User: The target is ribosome-binding factor A from Bacteroidota: METRRQQKMQVLIKEEMSKFLQREGSNYYGTQFVTVTDVRITPDMHLCRIYVSVFNVATPQQTVDRLNAHIKDIRKRFGNIMRGDLRIIPELEFILDDTLDNVFKLEQLLNDLK

The starting binder is an antibody Fv: VH: QVQLKQSDAELVKPGASVKISCKASGYSITYNMMHWVKQKPEQGLDWIGYIFALFGVIKYNEKFKDKVTLTADKSSSTASMHLNSLTSEDSAVYFCKRKIGAFDYWGQGTTLTVSS VL: DILMTQSHKFMSTSVGDRVSITCKASQDIDDFLAWYQQKPGRSPKVLIYSASTRATGVPDRFTGSGSGTDFTLTISNVQSEDLTDYFCQQDYNFPLTFGVGTKLELK

Computed backbone of the complex, before any changes:
């Protein structure tokens, strides 16, 4: 069960990571469209998992792997942005969220059956 | 099967406006970016912009932002490009295109001829 | 804007030959480069994306290579249907930009 502190932190990180990727994301994934769909932080606040959807690309997982390959640089830059809000910046991990893709695929299958 | 069908060729006079449509079937126009591209004879391709209806995002190449307006209508599954104040420089073939997964889908192209 | 330069507007070749078409970016674009084929009166068709990944259904004789600023499309064992236009496109940064194309012609 998540604490109110964890929930508030997750909302803050989701908003600020979304802004960060909007400004800096092309350094990692060019003109692909990447959205932050969820943020989950561990109870001890040491690890933050950032779930992303990726569009305009053939291999979304490859994009996520590229983000994680640059995770130290991303954490450094993001940490500078968050300094006023967080005493300690958690470790970051990007995870592919294919939920929207699965919903879209299901909608297409149902439409094709009509 | 995903298909993009564009409106028919247009012959128009300078100063007019035109609307080029792109109807999607097999996949909703909402769930991915729709790009527009201009191709003139003997010249390369120019990227015009994209519309991503799901997120309400429109991005224009600065070169076209005062010439072009992009829209999308989910109910008719149609993306449209409106070109205003036409000149002979606007004579071209215009394509809509989108990428869905590993596949790159293009409309058949719409030829616009601006002639006095 | 990122300028994509194809140094040869025309290249002559024979059926069965190996030909290489080059594309240079005005800045480092990593591997964010696609190659397209376009036949007269037709829409472009993607051959290669991410600099070296062949698109589905594209024959093995088409290969892409390079990263950074210098990219090459190689066509081995050229077929008659390959005698058409090829252009590169970067998708590293907006606006998306294209090379002006290289036309393969029969020698």
């Amino acid at each position: 069960m998540e604490t109110r502190r964890q929930q508030k932190m997750q909302v803050l990180i989701k908003e600020e990571m979304s802004k960060f990727l909007q400004r800096e994301g092309s350094n990692y994934y060019g003109t692909q469209f990447v959205t932050v769909t969820d943020v989950r932080i561990t109870p001890d606040m040491h690890l933050c998992r950032i779930y992303v959807s990726v569009f305009n690309v053939a291999t979304p997982q490859q994009t996520v792997d590229r983000l994680n390959a640059h995770i130290k640089d991303i954490r450094k830059r993001f940490g500078n942005i968050m300094r006023g809000d967080l005493r300690i910046i958690p470790e970051l991990e990007f995870i592919l969220d294919d939920t929207l893709d699965n919903v879209f695929k299901l909608e297409q299958l149902l439409n094709d059956l009509k | 099967q995903v298909q993009l069908k564009q409106s028919d060729a247009e012959l128009v006079k300078p100063g007019a406006s035109v609307k080029i449509s792109c109807k999607a079937s097999g996949y909703s126009i909402t769930y991915n970016m729709m790009h527009w591209v201009k191709q003139k004879p003997e010249q390369g391709l120019d990227w015009i912009g994209y519309i991503f209806a799901l997120f309400g995002v429109i991005k224009y190449n600065e070169k076209f932002k005062d010439k072009v307006t992009l829209t999308a209508d989910k109910s008719s599954s149609t993306a449209s490009m409106h070109l205003n104040s036409l000149t002979s420089e606007d004579s071209a073939v215009y394509f809509c295109k989108r990428k869905i997964g590993a596949f790159d889908y293009w409309g058949q192209g719409t030829t616009l001829t601006v002639s006095s | 804007d990122i300028l994509m330069t194809q140094s040869h507007k025309f290249m002559s070749t024979s059926v069965g030959d190996r030909v290489s078409i080059t594309c240079k970016a005005s800045q480092d674009i990593d591997d964010f480069l696609a190659w397209y084929q376009q036949k007269p009166g037709r829409s472009p068709k993607v051959l290669i994306y991410s600099a070296s990944t062949r698109a589905t259904g594209v024959p093995d004789r088409f290969t892409g290579s390079g990263s950074g600023t210098d990219f090459t499309l190689t066509i081995s064992n050229v077929q008659s249907e390959d005698l058409t236009d090829y252009f590169c496109q970067q998708d590293y940064n907006f606006p998306l930009t294209f090379g002006v194309g290289t036309k393969l012609e029969l020698k």

Where do they meet?

Expert: I number each chain sequentially, using HC for the heavy chain and LC for the light. The LC loops cover target Tyr29, Gly30 and Thr31, while LC Asp30 and Asp31 form salt bridges with target Arg66. HC Phe52 and Phe55 lie against target Phe33 and Phe55. HC Met33 meets the target loop at Asn56, and HC Tyr31 reaches helical target residues Phe104 and Glu107. All structures and binding changes here are computed, not measured.

User: For the first trial, does HC Gly101Tyr + LC Tyr92His enhance binding?

Expert: Yes, predicted binding is enhanced, and this becomes the best design so far. In CDR-H3, Gly101 only grazes the target, whereas Tyr101 rests against target Gln32 and Val57. In CDR-L3, His92 replaces a loosely placed tyrosine and hydrogen-bonds to the backbone of target Ser26. Added packing and a new polar contact could both contribute.

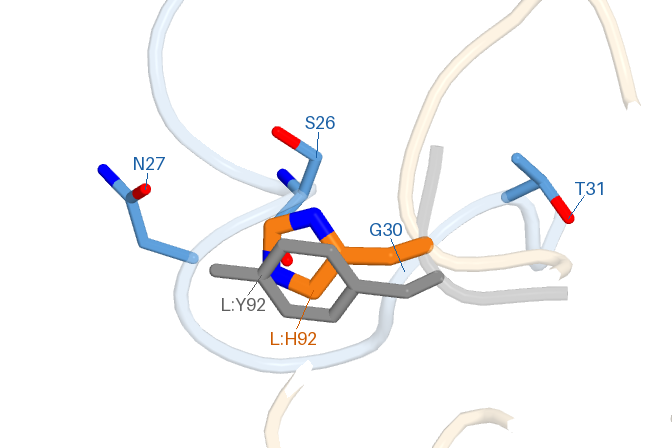
LC Tyr92His near target Ser26, Asn27, Gly30 and Thr31, with the old side chain gray, the new one orange and the target blue. Dashes in these pictures mark polar contacts in a single prediction; the text follows the consensus of the predictions, so the two can differ.

User: Is HC Ile100Trp + LC Phe94Tyr bad news for that design?

Expert: Yes, the prediction is bad news. HC Ile100 sits against target Val57 and Ala58, but tryptophan meets target Gln108 instead, and HC Tyr101 leaves target Gln32 and Val57. LC Tyr94 adds a hydrogen bond to the target Thr31 backbone. The bulky indole may be dislodging CDR-H3, though this pair cannot separate the effects.

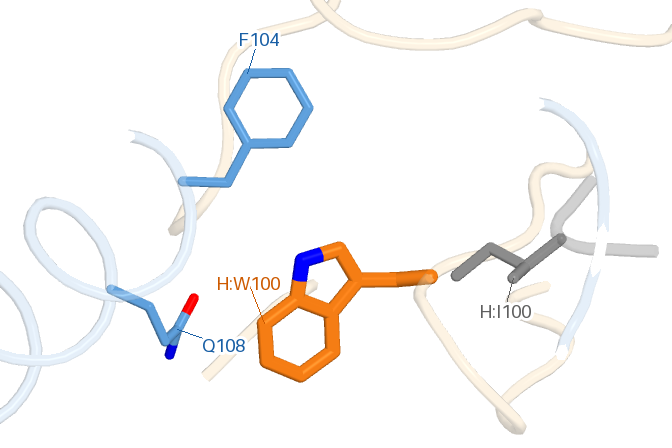
HC Ile100Trp with target Phe104 and Gln108, the old binder overlaid on the new pose.

User: Before I order HC Tyr50Ser + LC Asp31Asn, does it hurt binding?

Expert: Yes, predicted binding suffers badly. Uncharged LC Asn31 loses the salt bridge to target Arg66. HC Tyr50 only brushes target Phe33, and serine makes no lasting contact. The pose shifts, perhaps through lost charge pairing, lost aromatic support in CDR-H2, or both.

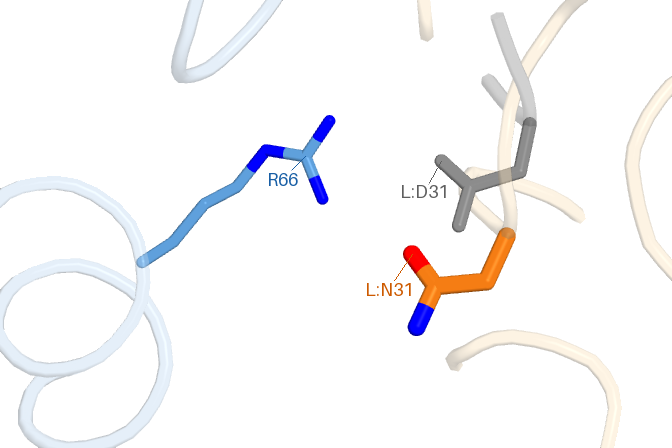
LC Asp31Asn beside target Arg66.

User: Explain what HC Asn32Gln + LC Phe32Leu does.

Expert: It impairs modelled binding. LC Phe32 lies over target Tyr29 and Gly30, which leucine hardly reaches, so a flat ring probably suits that surface better. HC Gln32 gains a hydrogen bond to the target Asn56 backbone, but the pose moves and HC Ile100 loses target Val57 and Ala58.

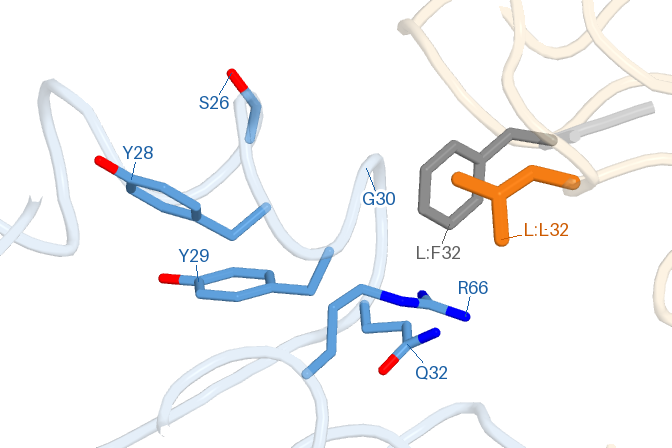
LC Phe32Leu among target Ser26, Tyr28, Tyr29, Gly30, Gln32 and Arg66.

User: Does HC Ala102Pro + LC Phe94Tyr reduce the hold on the target?

Expert: No, the predicted hold becomes firmer, making this the best design so far. LC Tyr94 keeps the ring against target Thr31 and adds a hydrogen bond to its backbone. HC Pro102 only skims target Ala58, but HC Tyr101 gains a backbone hydrogen bond to that residue and HC Phe103 settles against it. Proline may favor a useful loop shape. Since Tyr94 appears here too, Trp100 looks the likelier cause of the earlier loss.

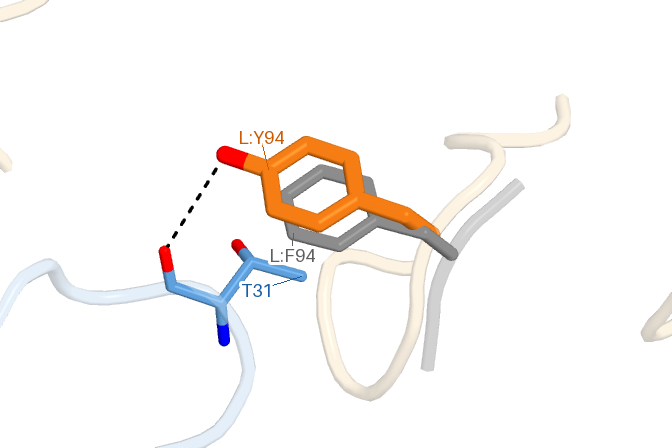
LC Phe94Tyr beside target Thr31.

User: From that design, is binding enhanced by HC Asn32Leu + LC Tyr94Arg?

Expert: No, predicted binding is greatly diminished. HC Asn32 now hydrogen-bonds to target Asn56, which the nonpolar leucine side chain cannot do, and HC Met33 and Tyr101 also lose their bonds to Asn56. LC Arg94 gives up tyrosine's hydrogen bond and most of its contact with target Thr31. Both target loops lose partners at once.

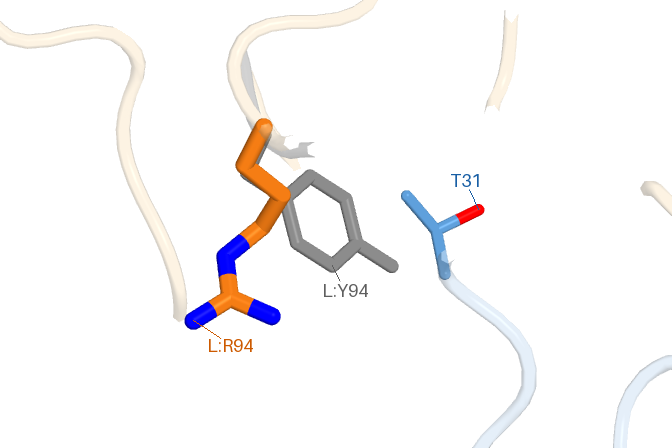
LC Tyr94Arg beside target Thr31.

User: Is HC Asn32Ser + LC Tyr94Gly bad news?

Expert: Yes, very bad news in the prediction. HC Ser32 is polar but apparently too short to reach target Asn56. LC Gly94 has no side chain to cover target Thr31, and its new backbone hydrogen bond with target Ser26 does not rescue the pair.

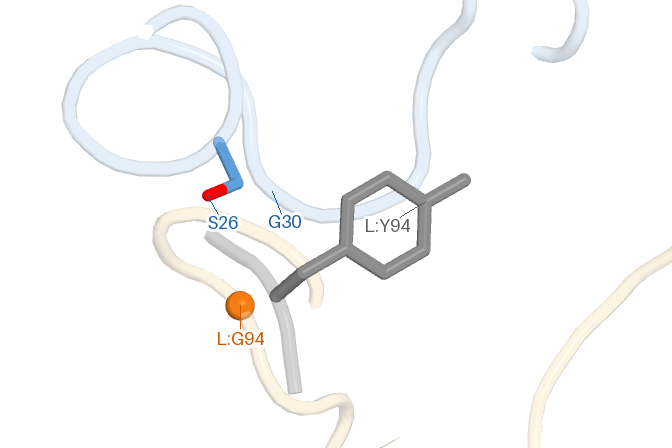
LC Tyr94Gly with target Ser26 and Gly30, the old binder overlaid on the new pose.

User: Would ordering HC Ala53Leu + HC Ile100Val cost me binding?

Expert: No, it is predicted to be essentially neutral, so the best design so far stands. HC position 53 has no stable target contact with either residue. HC Val100, branched and hydrophobic like isoleucine, still nestles against target Asn56, Val57 and Ala58.

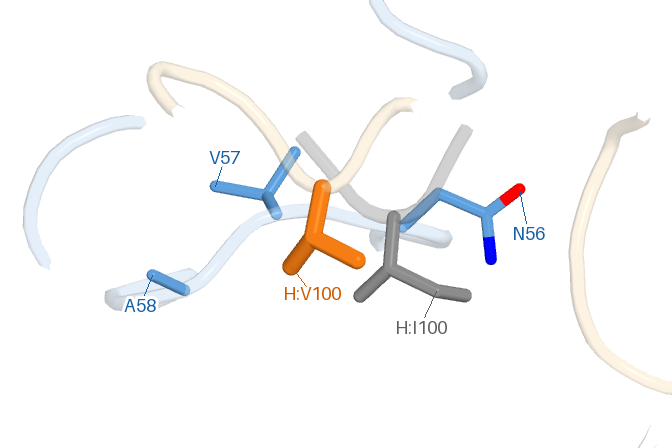
HC Ile100Val beside target Asn56, Val57 and Ala58.

User: What does HC Tyr31Val + LC Tyr94Ser do to binding?

Expert: It sharply impairs predicted binding. HC Val31 retains target Phe104, but loses the contact with target Glu107 and the hydrogen bond to target Asn56. LC Ser94 has a hydroxyl yet scarcely reaches target Thr31. Both replacements seem too short to span the gaps that tyrosine fills.

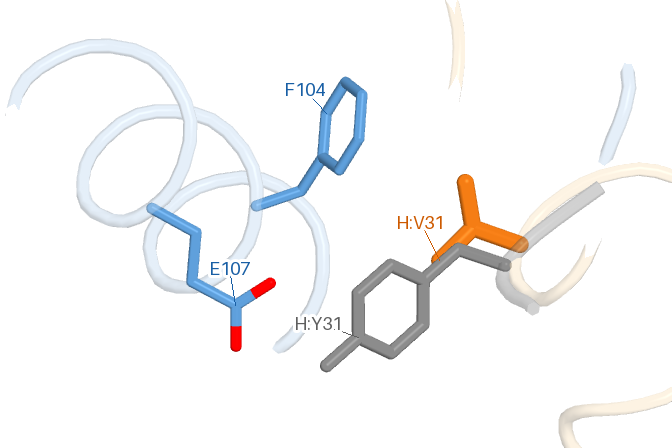
HC Tyr31Val beside target Phe104 and Glu107.

User: Does HC Ile100Val + LC Asp30Ser loosen the hold?

Expert: No, the modelled hold is about the same, and neither substitution is carried forward. HC Val100 again preserves isoleucine's contacts. LC Ser30 trades the salt bridge with target Arg66 for a hydrogen bond, which may suffice while LC Asp31 still supplies a negative charge.

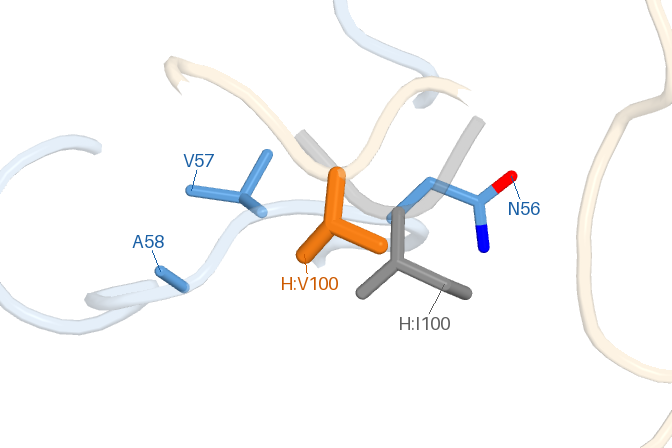
HC Ile100Val against target Asn56, Val57 and Ala58.

User: Is binding enhanced by HC Ser28Asn + HC Phe103Tyr?

Expert: No, predicted binding is essentially unaltered, and the pair is not kept. HC Asn28 comes within faint reach of target Glu107, where serine has no regular contact. HC Tyr103 loses phenylalanine's contact with target Ala58. Either both effects are minor or they cancel.

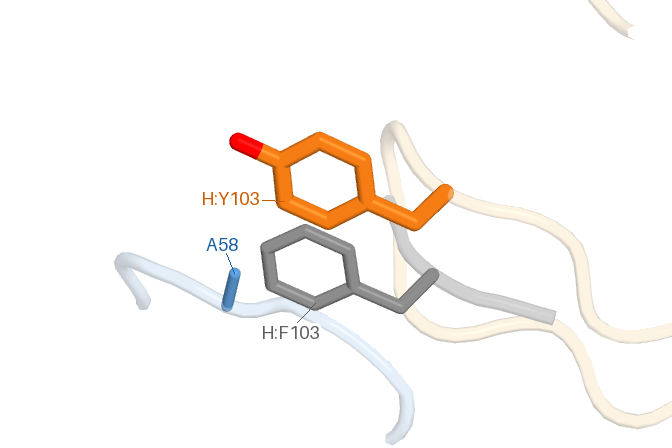
HC Phe103Tyr near target Ala58.

User: Is HC Tyr101Pro + LC Tyr94Leu bad news?

Expert: Yes, it is predicted to weaken binding. HC Pro101 keeps the backbone hydrogen bond with target Ala58 but loses the one with target Asn56, as fits a residue with no backbone NH. Packing against target Val57 goes too. LC Leu94 still covers target Thr31, but its side chain cannot hydrogen-bond.

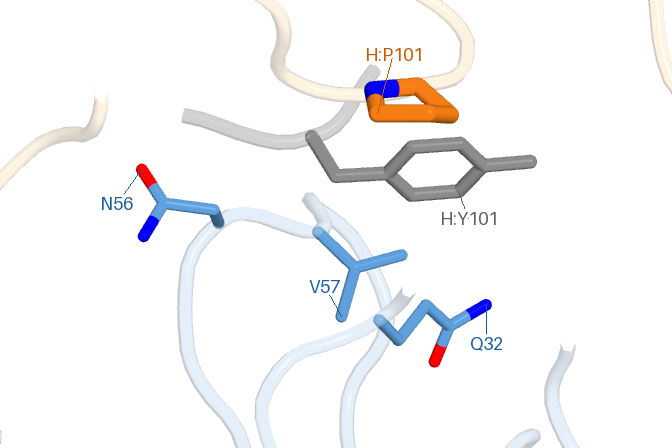
HC Tyr101Pro near target Gln32, Asn56 and Val57.

User: Before HC Tyr101Asn + LC Tyr94Phe goes on my order sheet, does it hurt?

Expert: Yes, computed binding suffers. HC Asn101 preserves both backbone hydrogen bonds but no longer covers target Val57, and HC Met33 loses its bond to target Asn56. LC Phe94 keeps the ring on target Thr31 without the hydroxyl's hydrogen bond. Either position could account for the decline.

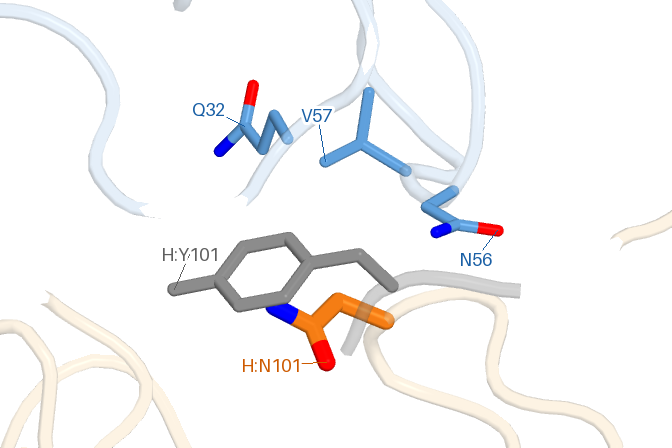
HC Tyr101Asn near target Gln32, Asn56 and Val57.

User: Explain the effect of HC Asn32Ser + LC Asp91Gly.

Expert: It strongly impairs predicted binding. LC position 91 bonds to target Thr31 through its backbone, and glycine keeps those bonds. HC Ser32 again loses target Asn56, while HC Met33 loses its bond there and HC Ile100 slips off target Val57 and Ala58. That points toward Ser32, although glycine could also make CDR-L3 too flexible.

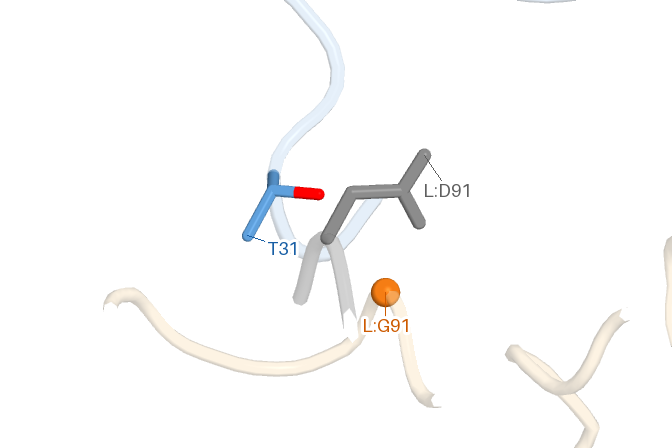
LC Asp91Gly beside target Thr31.

User: Does HC Tyr50Pro + LC Tyr94Arg reduce the hold?

Expert: Yes, the predicted hold is much reduced. LC Arg94 lies against target Thr31 this time, but still lacks the hydrogen bond. HC Pro50 loses tyrosine's faint contact with target Phe33, and HC Leu54 moves from target Phe55 to Phe104. Both trials replacing HC Tyr50 fare poorly, so it may support CDR-H2, though neither isolates it.

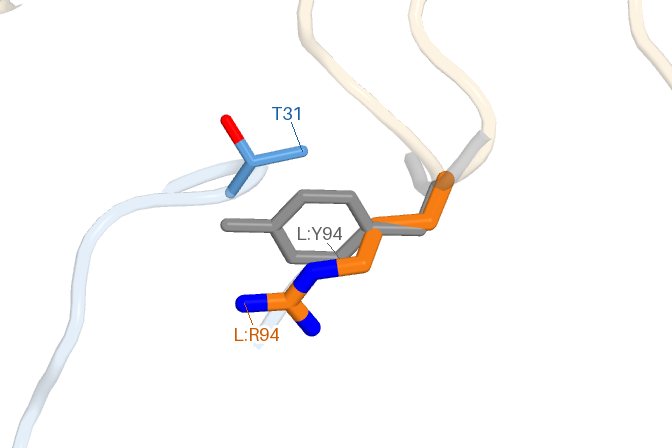
LC Tyr94Arg next to target Thr31.

User: Is binding enhanced by HC Tyr31Phe + HC Tyr101Arg?

Expert: No, modelled binding is diminished. HC Phe31 stays against target Phe104 and Glu107 but loses the hydrogen bond to target Asn56. HC Arg101 retains tyrosine's backbone bonds and its contact with target Val57, yet HC Ile100 and Phe103 both lose target Ala58. The contacts do not settle which substitution matters more.

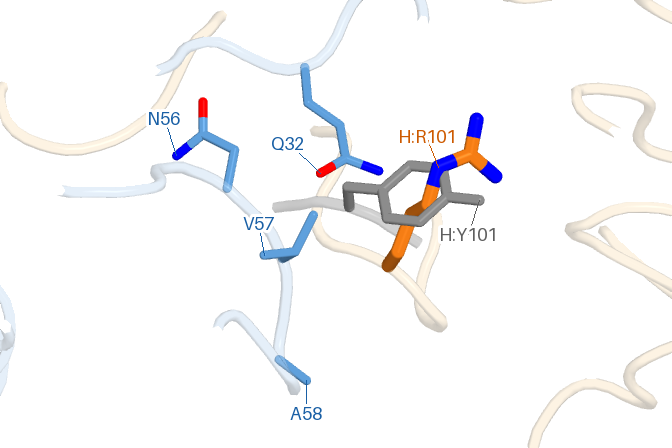
HC Tyr101Arg near target Gln32, Asn56, Val57 and Ala58.

User: Which design is best overall?

Expert: The one carrying HC Gly101Tyr + HC Ala102Pro + LC Tyr92His + LC Phe94Tyr. It is predicted to bind far better than the start, with a confidently modelled interface.

Its sequence is: VH: QVQLKQSDAELVKPGASVKISCKASGYSITYNMMHWVKQKPEQGLDWIGYIFALFGVIKYNEKFKDKVTLTADKSSSTASMHLNSLTSEDSAVYFCKRKIYPFDYWGQGTTLTVSS VL: DILMTQSHKFMSTSVGDRVSITCKASQDIDDFLAWYQQKPGRSPKVLIYSASTRATGVPDRFTGSGSGTDFTLTISNVQSEDLTDYFCQQDHNYPLTFGVGTKLELK

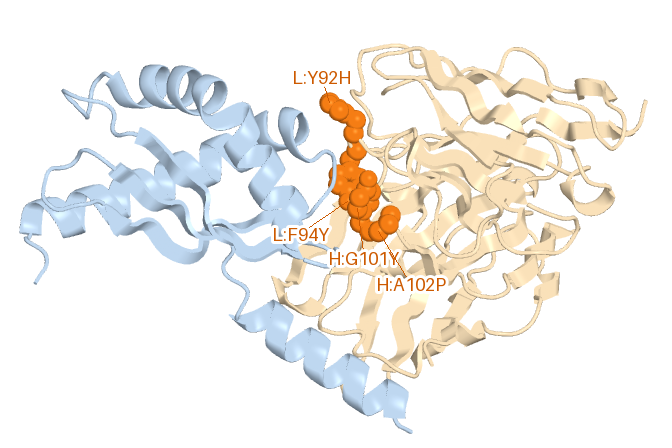
The whole final complex, with the target pale blue, the binder pale orange and side chains that differ from the start as orange spheres.

User: What does this target want from a binder?

Expert: The predictions favor gripping two target loops, though paired substitutions make each position's share an inference. At target Asn56, Val57 and Ala58, they favor the amide of HC Asn32, a compact branched hydrophobe at HC 100, and tyrosine followed by proline at HC 101 and 102, with backbone hydrogen bonds intact. Along target Ser26 to Thr31, they favor histidine at LC 92, a flat ring at LC 32, and tyrosine at LC 94 for both packing and hydrogen bonding.

Around those loops, HC Tyr31 reaches target Phe104 and Glu107, while HC Phe52 and Phe55, never varied, cover the aromatic patch. Target Arg66 appears to prefer aspartate at LC 31, with serine tolerated at LC 30. The predictions argue against tryptophan at HC 100, replacing HC Asn32 or Tyr50, and giving up the tyrosines at HC 31, HC 101 and LC 94.